Scientist: How does an antibody grip a surface where greasy side chains, which gain from burial, sit among polar and charged groups that need partners once water leaves? Our target is a bacterial SnoaL-like domain-containing protein.

Target sequence: MNTTTRTEMPTPVARYFTGMNALDGDAMAAAFAEDGMVNDIRREFLGRDAIRRWAEEESVAAKVVVTRFVQARAHHGDWIADVEVDGEYDKTGLPDPLVLTFYFSLDGDEVSRLIIIGNRPDEPES

Starting antibody Fv: VH: EVQLVESGAEVVKPGASVKMSCKASGYTFTDNNMHWIKQTPGQGLEWIGAINPDSDSTSYTQKFKVKATLTSDKSSSTAYMQLSSLTSEDSAVYFCARTDPGEVLLGGYWGQGTSVTVSS VL: DIVMTQSPASLTVSLGQRATISCRASKSPGKNYSLVVHWYQQRPGQPPKLLIYLTEFLHSGVPARFNGSGSGTDFTLNIHPVEEEDAATYYCQHTLKRLYTFGSGTKLEIK

Structure prediction before any mutation:
Amino acid sequence: MNTTTRTEMPTPVARYFTGMNALDGDAMAAAFAEDGMVNDIRREFLGRDAIRRWAEEESVAAKVVVTRFVQARAHHGDWIADVEVDGEYDKTGLPDPLVLTFYFSLDGDEVSRLIIIGNRPDEPES
Amino acid sequence: EVQLVESGAEVVKPGASVKMSCKASGYTFTDNNMHWIKQTPGQGLEWIGAINPDSDSTSYTQKFKVKATLTSDKSSSTAYMQLSSLTSEDSAVYFCARTDPGEVLLGGYWGQGTSVTVSS
Amino acid sequence: DIVMTQSPASLTVSLGQRATISCRASKSPGKNYSLVVHWYQQRPGQPPKLLIYLTEFLHSGVPARFNGSGSGTDFTLNIHPVEEEDAATYYCQHTLKRLYTFGSGTKLEIK
Repeated sequence: MNTTTRTEMPTPVARYFTGMNALDGDAMAAAFAEDGMVNDIRREFLGRDAIRRWAEEESVAAKVVVTRFVQARAHHGDWIADVEVDGEYDKTGLPDPLVLTFYFSLDGDEVSRLIIIGNRPDEPES
Repeated sequence: EVQLVESGAEVVKPGASVKMSCKASGYTFTDNNMHWIKQTPGQGLEWIGAINPDSDSTSYTQKFKVKATLTSDKSSSTAYMQLSSLTSEDSAVYFCARTDPGEVLLGGYWGQGTSVTVSS
Repeated sequence: DIVMTQSPASLTVSLGQRATISCRASKSPGKNYSLVVHWYQQRPGQPPKLLIYLTEFLHSGVPARFNGSGSGTDFTLNIHPVEEEDAATYYCQHTLKRLYTFGSGTKLEIK
């Protein structure tokens, strides 16, 4: 599959993913504004301290990493990526590979909001 | 613009210590970690460690925990690395490098390198 | 500890041809998942310069003839077409838990 859009990755998004794949929760959280937010499949984490704890407990502890960037695009100052992930989480009932959509809302050189959505291959375009 | 200027070449005797510097300009020194990298022809690039100049917190690769000491001086925006008990294996070029805040990628800014030659 | 081994250690490529450089990690950091690597170019007497990050993304200003790929523990840098200014040493690199590991390096010569 070669549908990947090679848009230049914004600096704060690159900070997030390099931290994620380095299993470095402090680096992941540092990509965010002080009052930033993560919504991980309807679970909300507000502020950099809550985000750091979420990154450590949900992502780093399970060794969640991006294995492939499926596609990405800029959208009105936001940046949207479909990414394959893998890790040491319970895979019962999940697709293989697991593809997640990361919606990054940016404010200057920081992430103001990250929304993570599960892959729904038959979802209508919205 | 961001610049990292390292101190000049050193020729030193075995068993001595050397302290090299990396003077930063063009940004707020305490906003970014400073990293040090060793380069030799036989071993290529080796990461030594990093310092957070705001907190003075350091981290090191195990190989360098005893060999290297990283410090910084906020008032002069300068990071330092001291190497102790020098042997010929310490002859190398040493780079300082900066990441952006929270970034783990050694991408943007590197010093020009400090050459250390350990010679009897 | 993960060791990054590059092959070949050196290669000579004709102008306009393809250079292919491999980077292999000695192990995965855990079960069933891959690393990402970053690629650096270093000309003699200069500091390293970032070319590619997160395995496949070009750093700003890097020409499209550089291409990164790979997954798991096996990664590749391709340069096509090779130009004279590409004569340099190339390093892969990964970071895990604030530890930075560079590959052994590959020297590219142009004939």

Colleague: The structures and outcomes here are all computed, and none is measured. H: and L: mark the antibody's heavy and light chains, each numbered sequentially, while unprefixed residues belong to the target. Each variant is built on and compared with the incumbent, the best design so far.

Scientist: Would L:G30N/L:V36F be a step backward for this binder?

Colleague: Yes, predicted binding worsens sharply. In CDR-L1, L:Gly30 grazes Glu88 and L:Val36 rests against Asn21. The variant has no reliable pose. The ring may crowd the target, or the loop may need glycine's flexibility, but the two mutations cannot be separated.

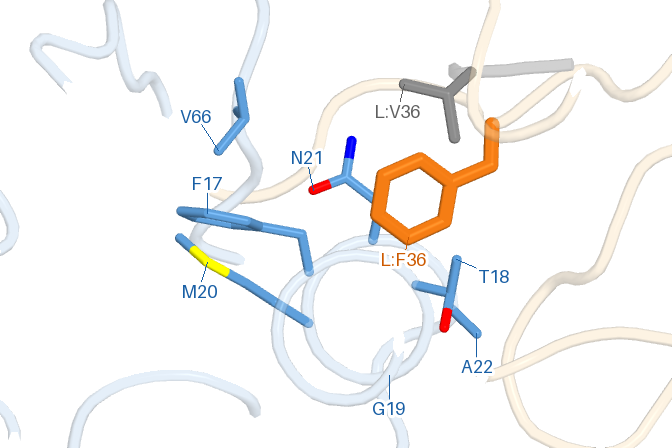
L:V36F overlaid on the earlier pose near Asn21, with the old side chain gray, the new one orange and target residues blue. Throughout, dashed lines are the polar contacts of just the one model drawn; the text follows the consensus of the predictions, so the two can differ.

Scientist: Does L:Y53G favour binding or disfavour it?

Colleague: It strongly disfavours it in the prediction. L:Tyr53 is a framework residue, yet it lies against Met9 and Ala14. No dependable pose emerges with glycine, which presumably leaves those nonpolar side chains uncovered.

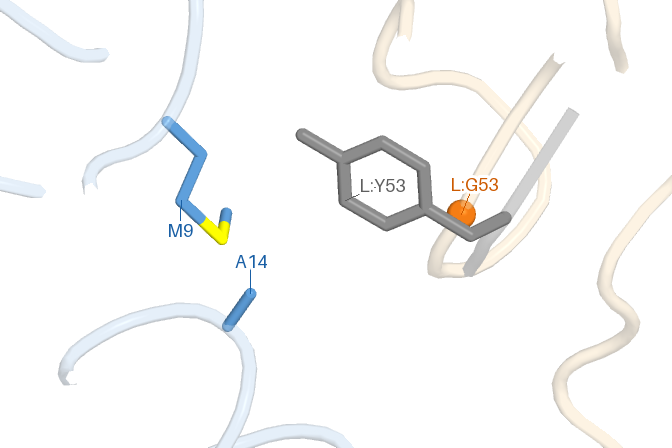
L:Y53G beside Met9 and Ala14.

Scientist: True or false: the L:L54F variant binds less tightly than the incumbent.

Colleague: True, it is predicted to bind far less tightly. L:Leu54, in CDR-L2, nestles among Met9, Phe17, Thr18 and Phe69. Phenylalanine is also hydrophobic, yet the variant cannot be placed with confidence, suggesting that a broad, rigid ring fits this patch poorly.

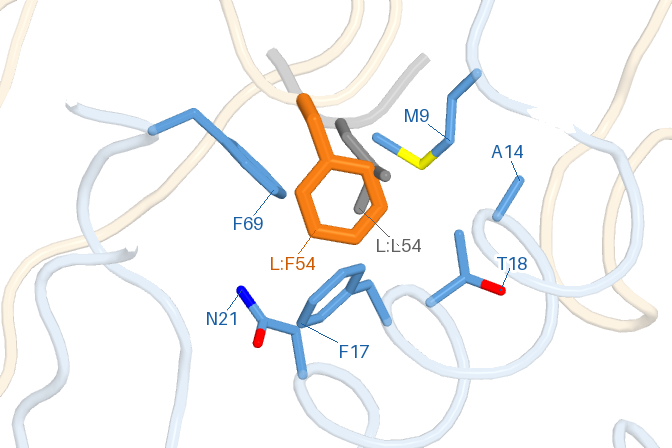
L:L54F among Met9, Phe17, Thr18 and Phe69.

Scientist: Does L:L54Y make the association less stable?

Colleague: Yes, the modelled association becomes much less stable. Leucine's fit again gives way to an uncertain pose. Tyrosine probably shares phenylalanine's shape problem and adds a hydroxyl that is costly to bury.

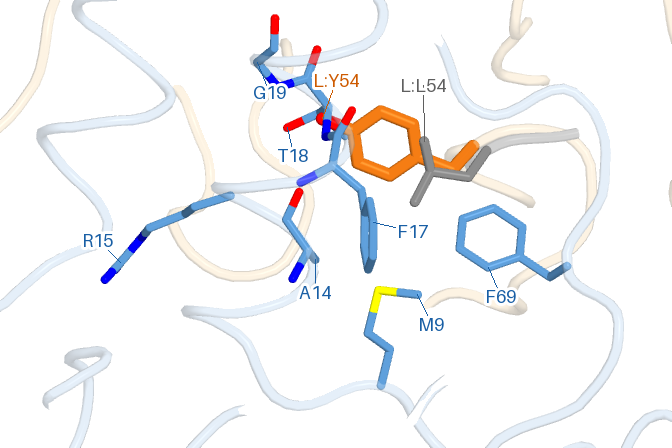
L:L54Y overlaid on the earlier pose near Met9, Phe17, Thr18 and Phe69.

Scientist: If the binder carried L:S34R, would binding get stronger?

Colleague: No, it is expected to weaken greatly. L:Ser34 in CDR-L1 skims the strand residues Val65, Val66 and Thr67. Arginine settles against Thr67, but H:Asp100 in CDR-H3 loses its salt bridge to Arg15. Accommodating the long, charged side chain may disturb the wider interface.

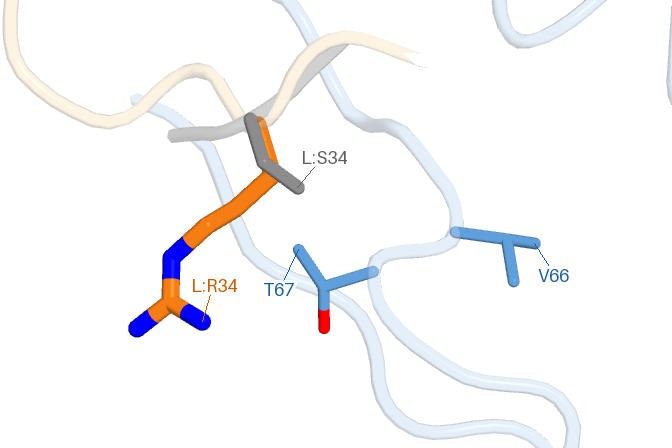
L:S34R beside Val66 and Thr67.

Scientist: L:T95L: good idea or bad idea for binding?

Colleague: Good idea: predicted affinity rises, and this becomes the incumbent. This CDR-L3 position touches Ala22 before and after, and leucine may suit that methyl group better than polar threonine does. The gain comes despite losing L:Tyr33's contact with Val65 and the H:Asp100 bridge to Arg15, so that bridge appears dispensable.

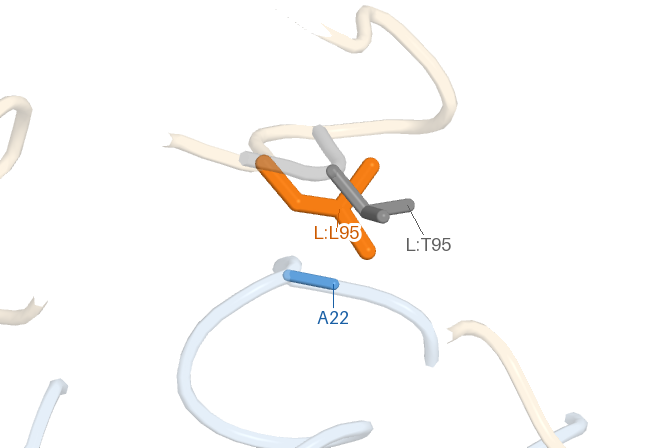
L:T95L beside Ala22.

Scientist: Would H:L105F be a step backward?

Colleague: Yes, computed binding worsens considerably. Both side chains meet Thr18 from CDR-H3. L:Tyr33 regains Val65, but H:Glu103 loses a salt bridge it makes to Arg15 in the incumbent. The bulkier ring may nudge the loop out of position.

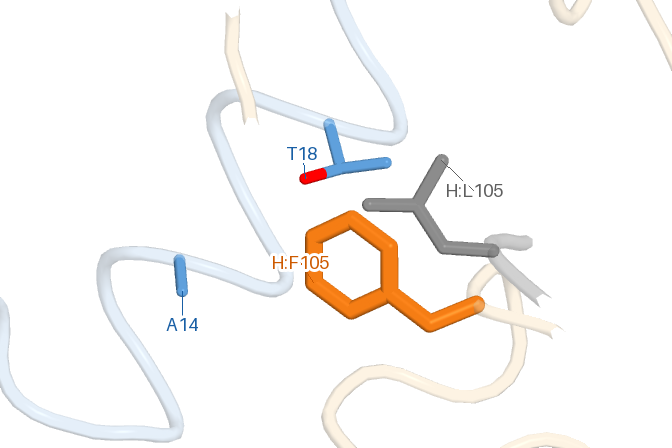
H:L105F near Ala14 and Thr18.

Scientist: Does L:V36N/L:F57N favour binding or disfavour it?

Colleague: It heavily disfavours predicted binding. L:Val36 touches Asn21, and L:Phe57 in CDR-L2 covers Met9 and Phe69. With two asparagines, no trustworthy pose remains. Small polar amides are probably poor substitutes for that nonpolar packing, though either mutation could be responsible.

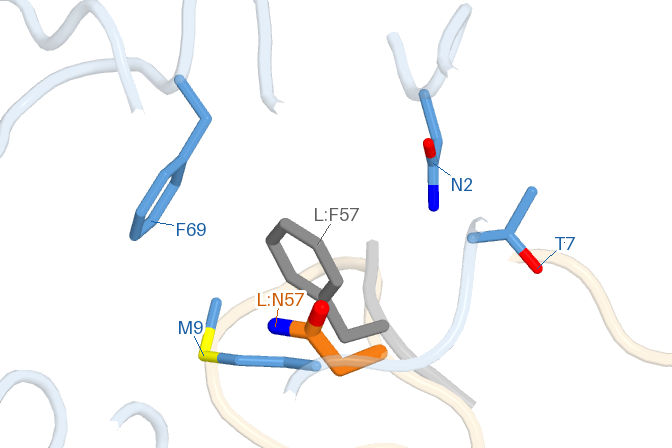
L:F57N overlaid on the earlier pose near Met9 and Phe69.

Scientist: True or false: H:S57E/L:L95T binds less tightly than the incumbent.

Colleague: False; predicted binding is roughly equal, so the incumbent stays, with L:Leu95. In CDR-H2, neither H:Ser57 nor its replacement holds a steady target contact. The restored threonine still meets Ala22, L:Tyr33 regains Val65, and Thr5 gains a hydrogen bond from L:Glu56 and packing from L:Phe57. These may offset the loss of leucine, which seems helpful rather than essential.

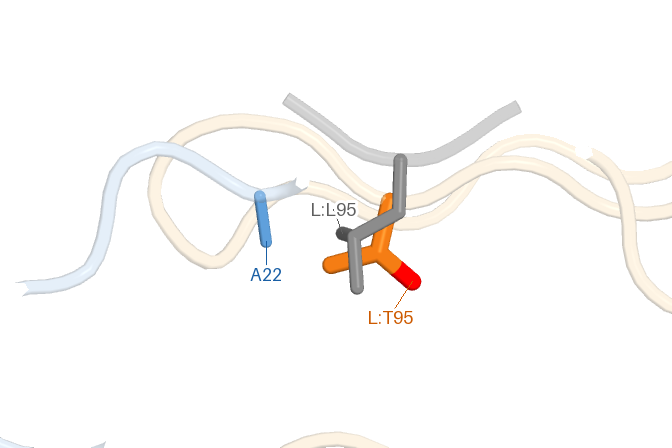
L:L95T beside Ala22.

Scientist: Does H:L105Y/L:L54I make the association less stable?

Colleague: Yes, far less stable as modelled. H:Leu105 leans on Thr18 and L:Leu54 fills the patch around Phe17, whereas the variant's placement is unresolved. Tyrosine adds bulk, and isoleucine moves the branch closer to the backbone. Either could spoil the fit.

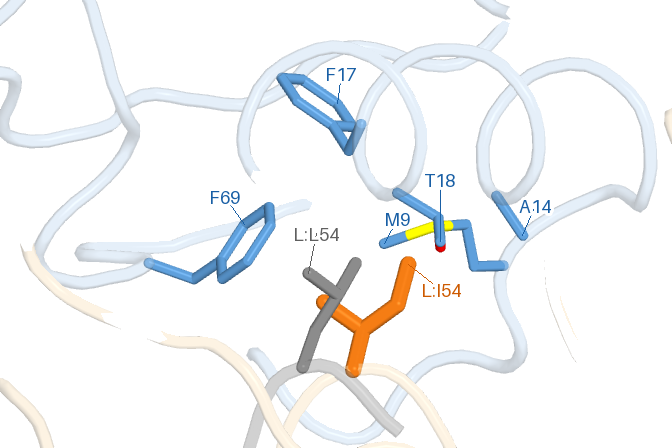
L:L54I among Met9, Phe17, Thr18 and Phe69.

Scientist: If the binder carried L:Y33N/L:S34N, would binding get stronger?

Colleague: Yes, it is predicted to strengthen, and both mutations join the incumbent. Beforehand, L:Tyr33 only brushes Lys63 and L:Ser34 has no lasting contact. Afterwards L:Asn33 has no steady partner, but L:Asn34 lies against Thr67 and hydrogen-bonds to Asp86, while L:Leu54 also reaches Asn21. A compact amide plausibly suits this polar strand surface by donating to the carboxylate, although neither mutation can take the credit alone.

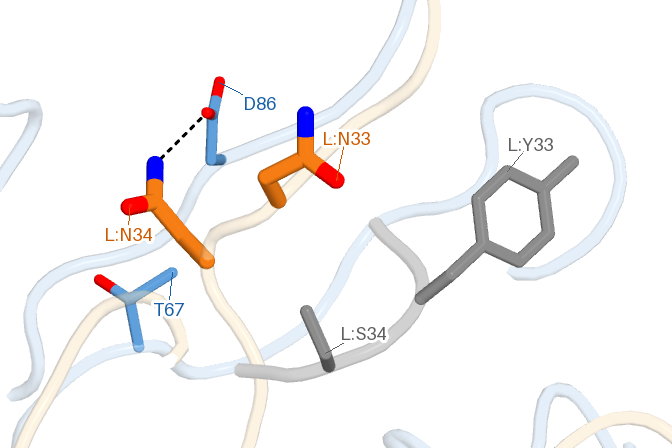
L:Y33N/L:S34N near Thr67 and Asp86, with the old binder overlaid on the new pose.

Scientist: H:G102F: good idea or bad idea?

Colleague: Bad idea; computed binding drops. H:Gly102 in CDR-H3 lightly touches Arg15, Ala27 and Ala30, and phenylalanine presses against Arg15. That firmer contact doesn't explain the decline. Perhaps the loop needs glycine's backbone freedom.

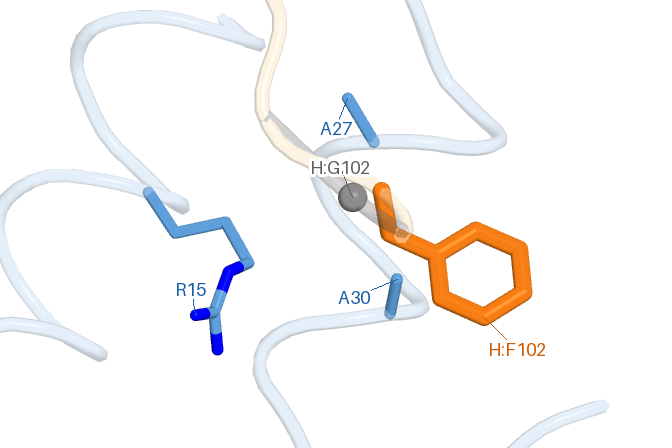
H:G102F near Arg15, Ala27 and Ala30.

Scientist: Would L:N34S/L:L54R set the binder back?

Colleague: Yes, predicted binding falls steeply. The incumbent has L:Asn34 bonded to Asp86 and L:Leu54 in its largely nonpolar patch, while the variant finds no convincing pose. Burying arginine's charge beside Met9, Phe17 and Phe69 is a likely cost, though serine may contribute.

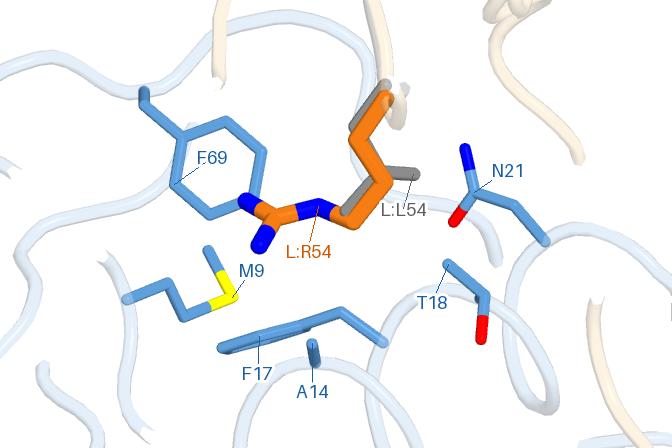
L:L54R overlaid on the earlier pose among Met9, Phe17, Thr18 and Phe69.

Scientist: Does L:Y53H/L:L54Q favour binding or disfavour it?

Colleague: It is predicted to disfavour it greatly. Histidine keeps tyrosine's contacts with Met9 and Ala14. Glutamine keeps Phe17 and Phe69 and hydrogen-bonds to Thr18, but gives up leucine's Met9 and Asn21. The pose shifts, parting H:Val104 from Asp24 and L:Asn34 from Thr67. The new hydrogen bond apparently cannot repay making this pair more polar.

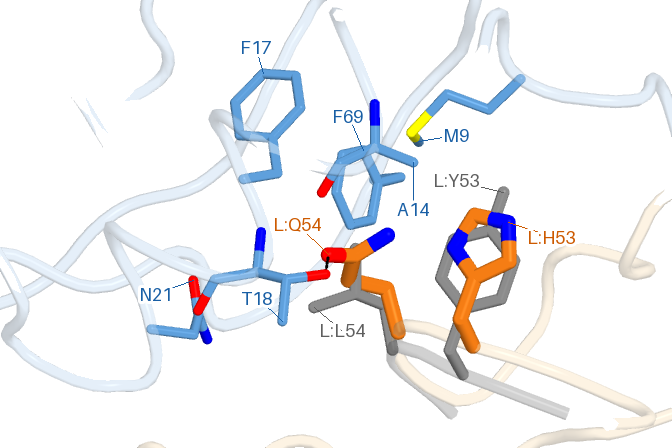
L:Y53H/L:L54Q near Met9, Ala14, Phe17, Thr18 and Phe69.

Scientist: True or false: H:G102A/L:N34S binds less tightly than the incumbent.

Colleague: True, much less tightly in the prediction. Serine preserves asparagine's contact with Thr67 and hydrogen bond to Asp86. Alanine grazes only Arg15, where glycine also reached Ala27 and Ala30. Next door, H:Glu103 loses both its packing and its salt bridge with Arg15, and H:Val104 leaves Asp24. This hints that replacing glycine distorts CDR-H3, but the paired mutations leave the cause open.

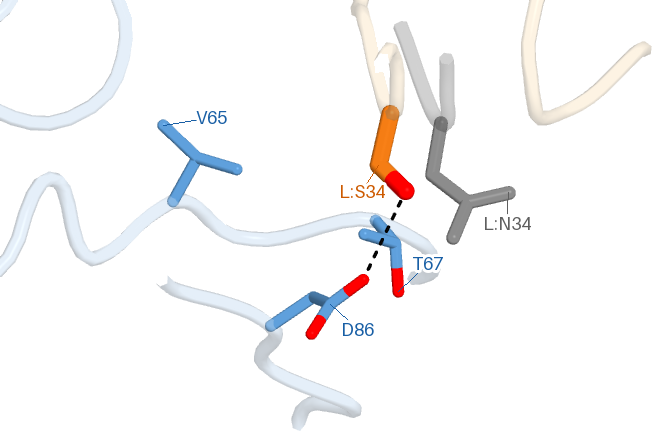
L:N34S near Val65, Thr67 and Asp86.

Scientist: Which design comes out best overall?

Colleague: The one carrying L:Y33N/L:S34N/L:T95L. It is predicted to bind far better than the start, with a confidently modelled interface.

Its sequence: VH: EVQLVESGAEVVKPGASVKMSCKASGYTFTDNNMHWIKQTPGQGLEWIGAINPDSDSTSYTQKFKVKATLTSDKSSSTAYMQLSSLTSEDSAVYFCARTDPGEVLLGGYWGQGTSVTVSS VL: DIVMTQSPASLTVSLGQRATISCRASKSPGKNNNLVVHWYQQRPGQPPKLLIYLTEFLHSGVPARFNGSGSGTDFTLNIHPVEEEDAATYYCQHLLKRLYTFGSGTKLEIK

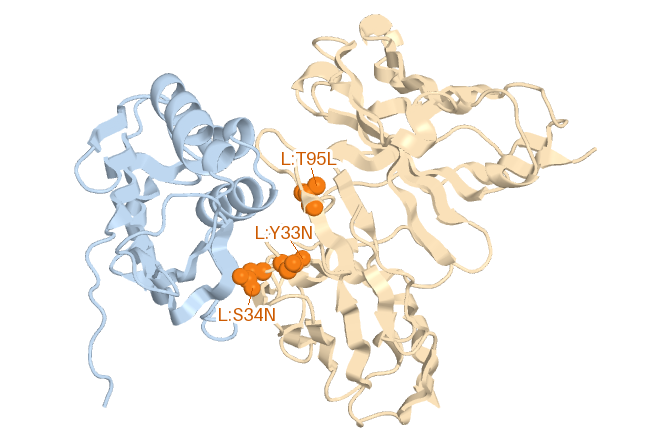
The whole final complex, with the target pale blue, the binder pale orange and the L:Y33N/L:S34N/L:T95L side chains as orange spheres.

Scientist: So what does this target want from a binder?

Colleague: The predictions favour closely fitted hydrophobic cover over Met9, Ala14, Phe17 and Phe69, with L:Leu54 flanked by the aromatic L:Tyr53 and L:Phe57. Aliphatic side chains extend that cover: H:Val104 and H:Leu105 on Thr18, L:Val36 on Asn21, L:Leu95 on Ala22 and L:Leu96 on Leu23. They also favour matched polar partners: acidic H:Glu103 for Arg15, a small hydrogen-bond donor such as L:Asn34 for Asp86, and the backbone of L:Lys97 for that of Ala22.

They argue against rings in place of L:Leu54 or H:Leu105, stripping away L:Tyr53's side chain, arginine at L:34, and enlarging H:Gly102. Polar or charged replacements facing the hydrophobic patch also look unfavourable, though that evidence comes only from paired mutations.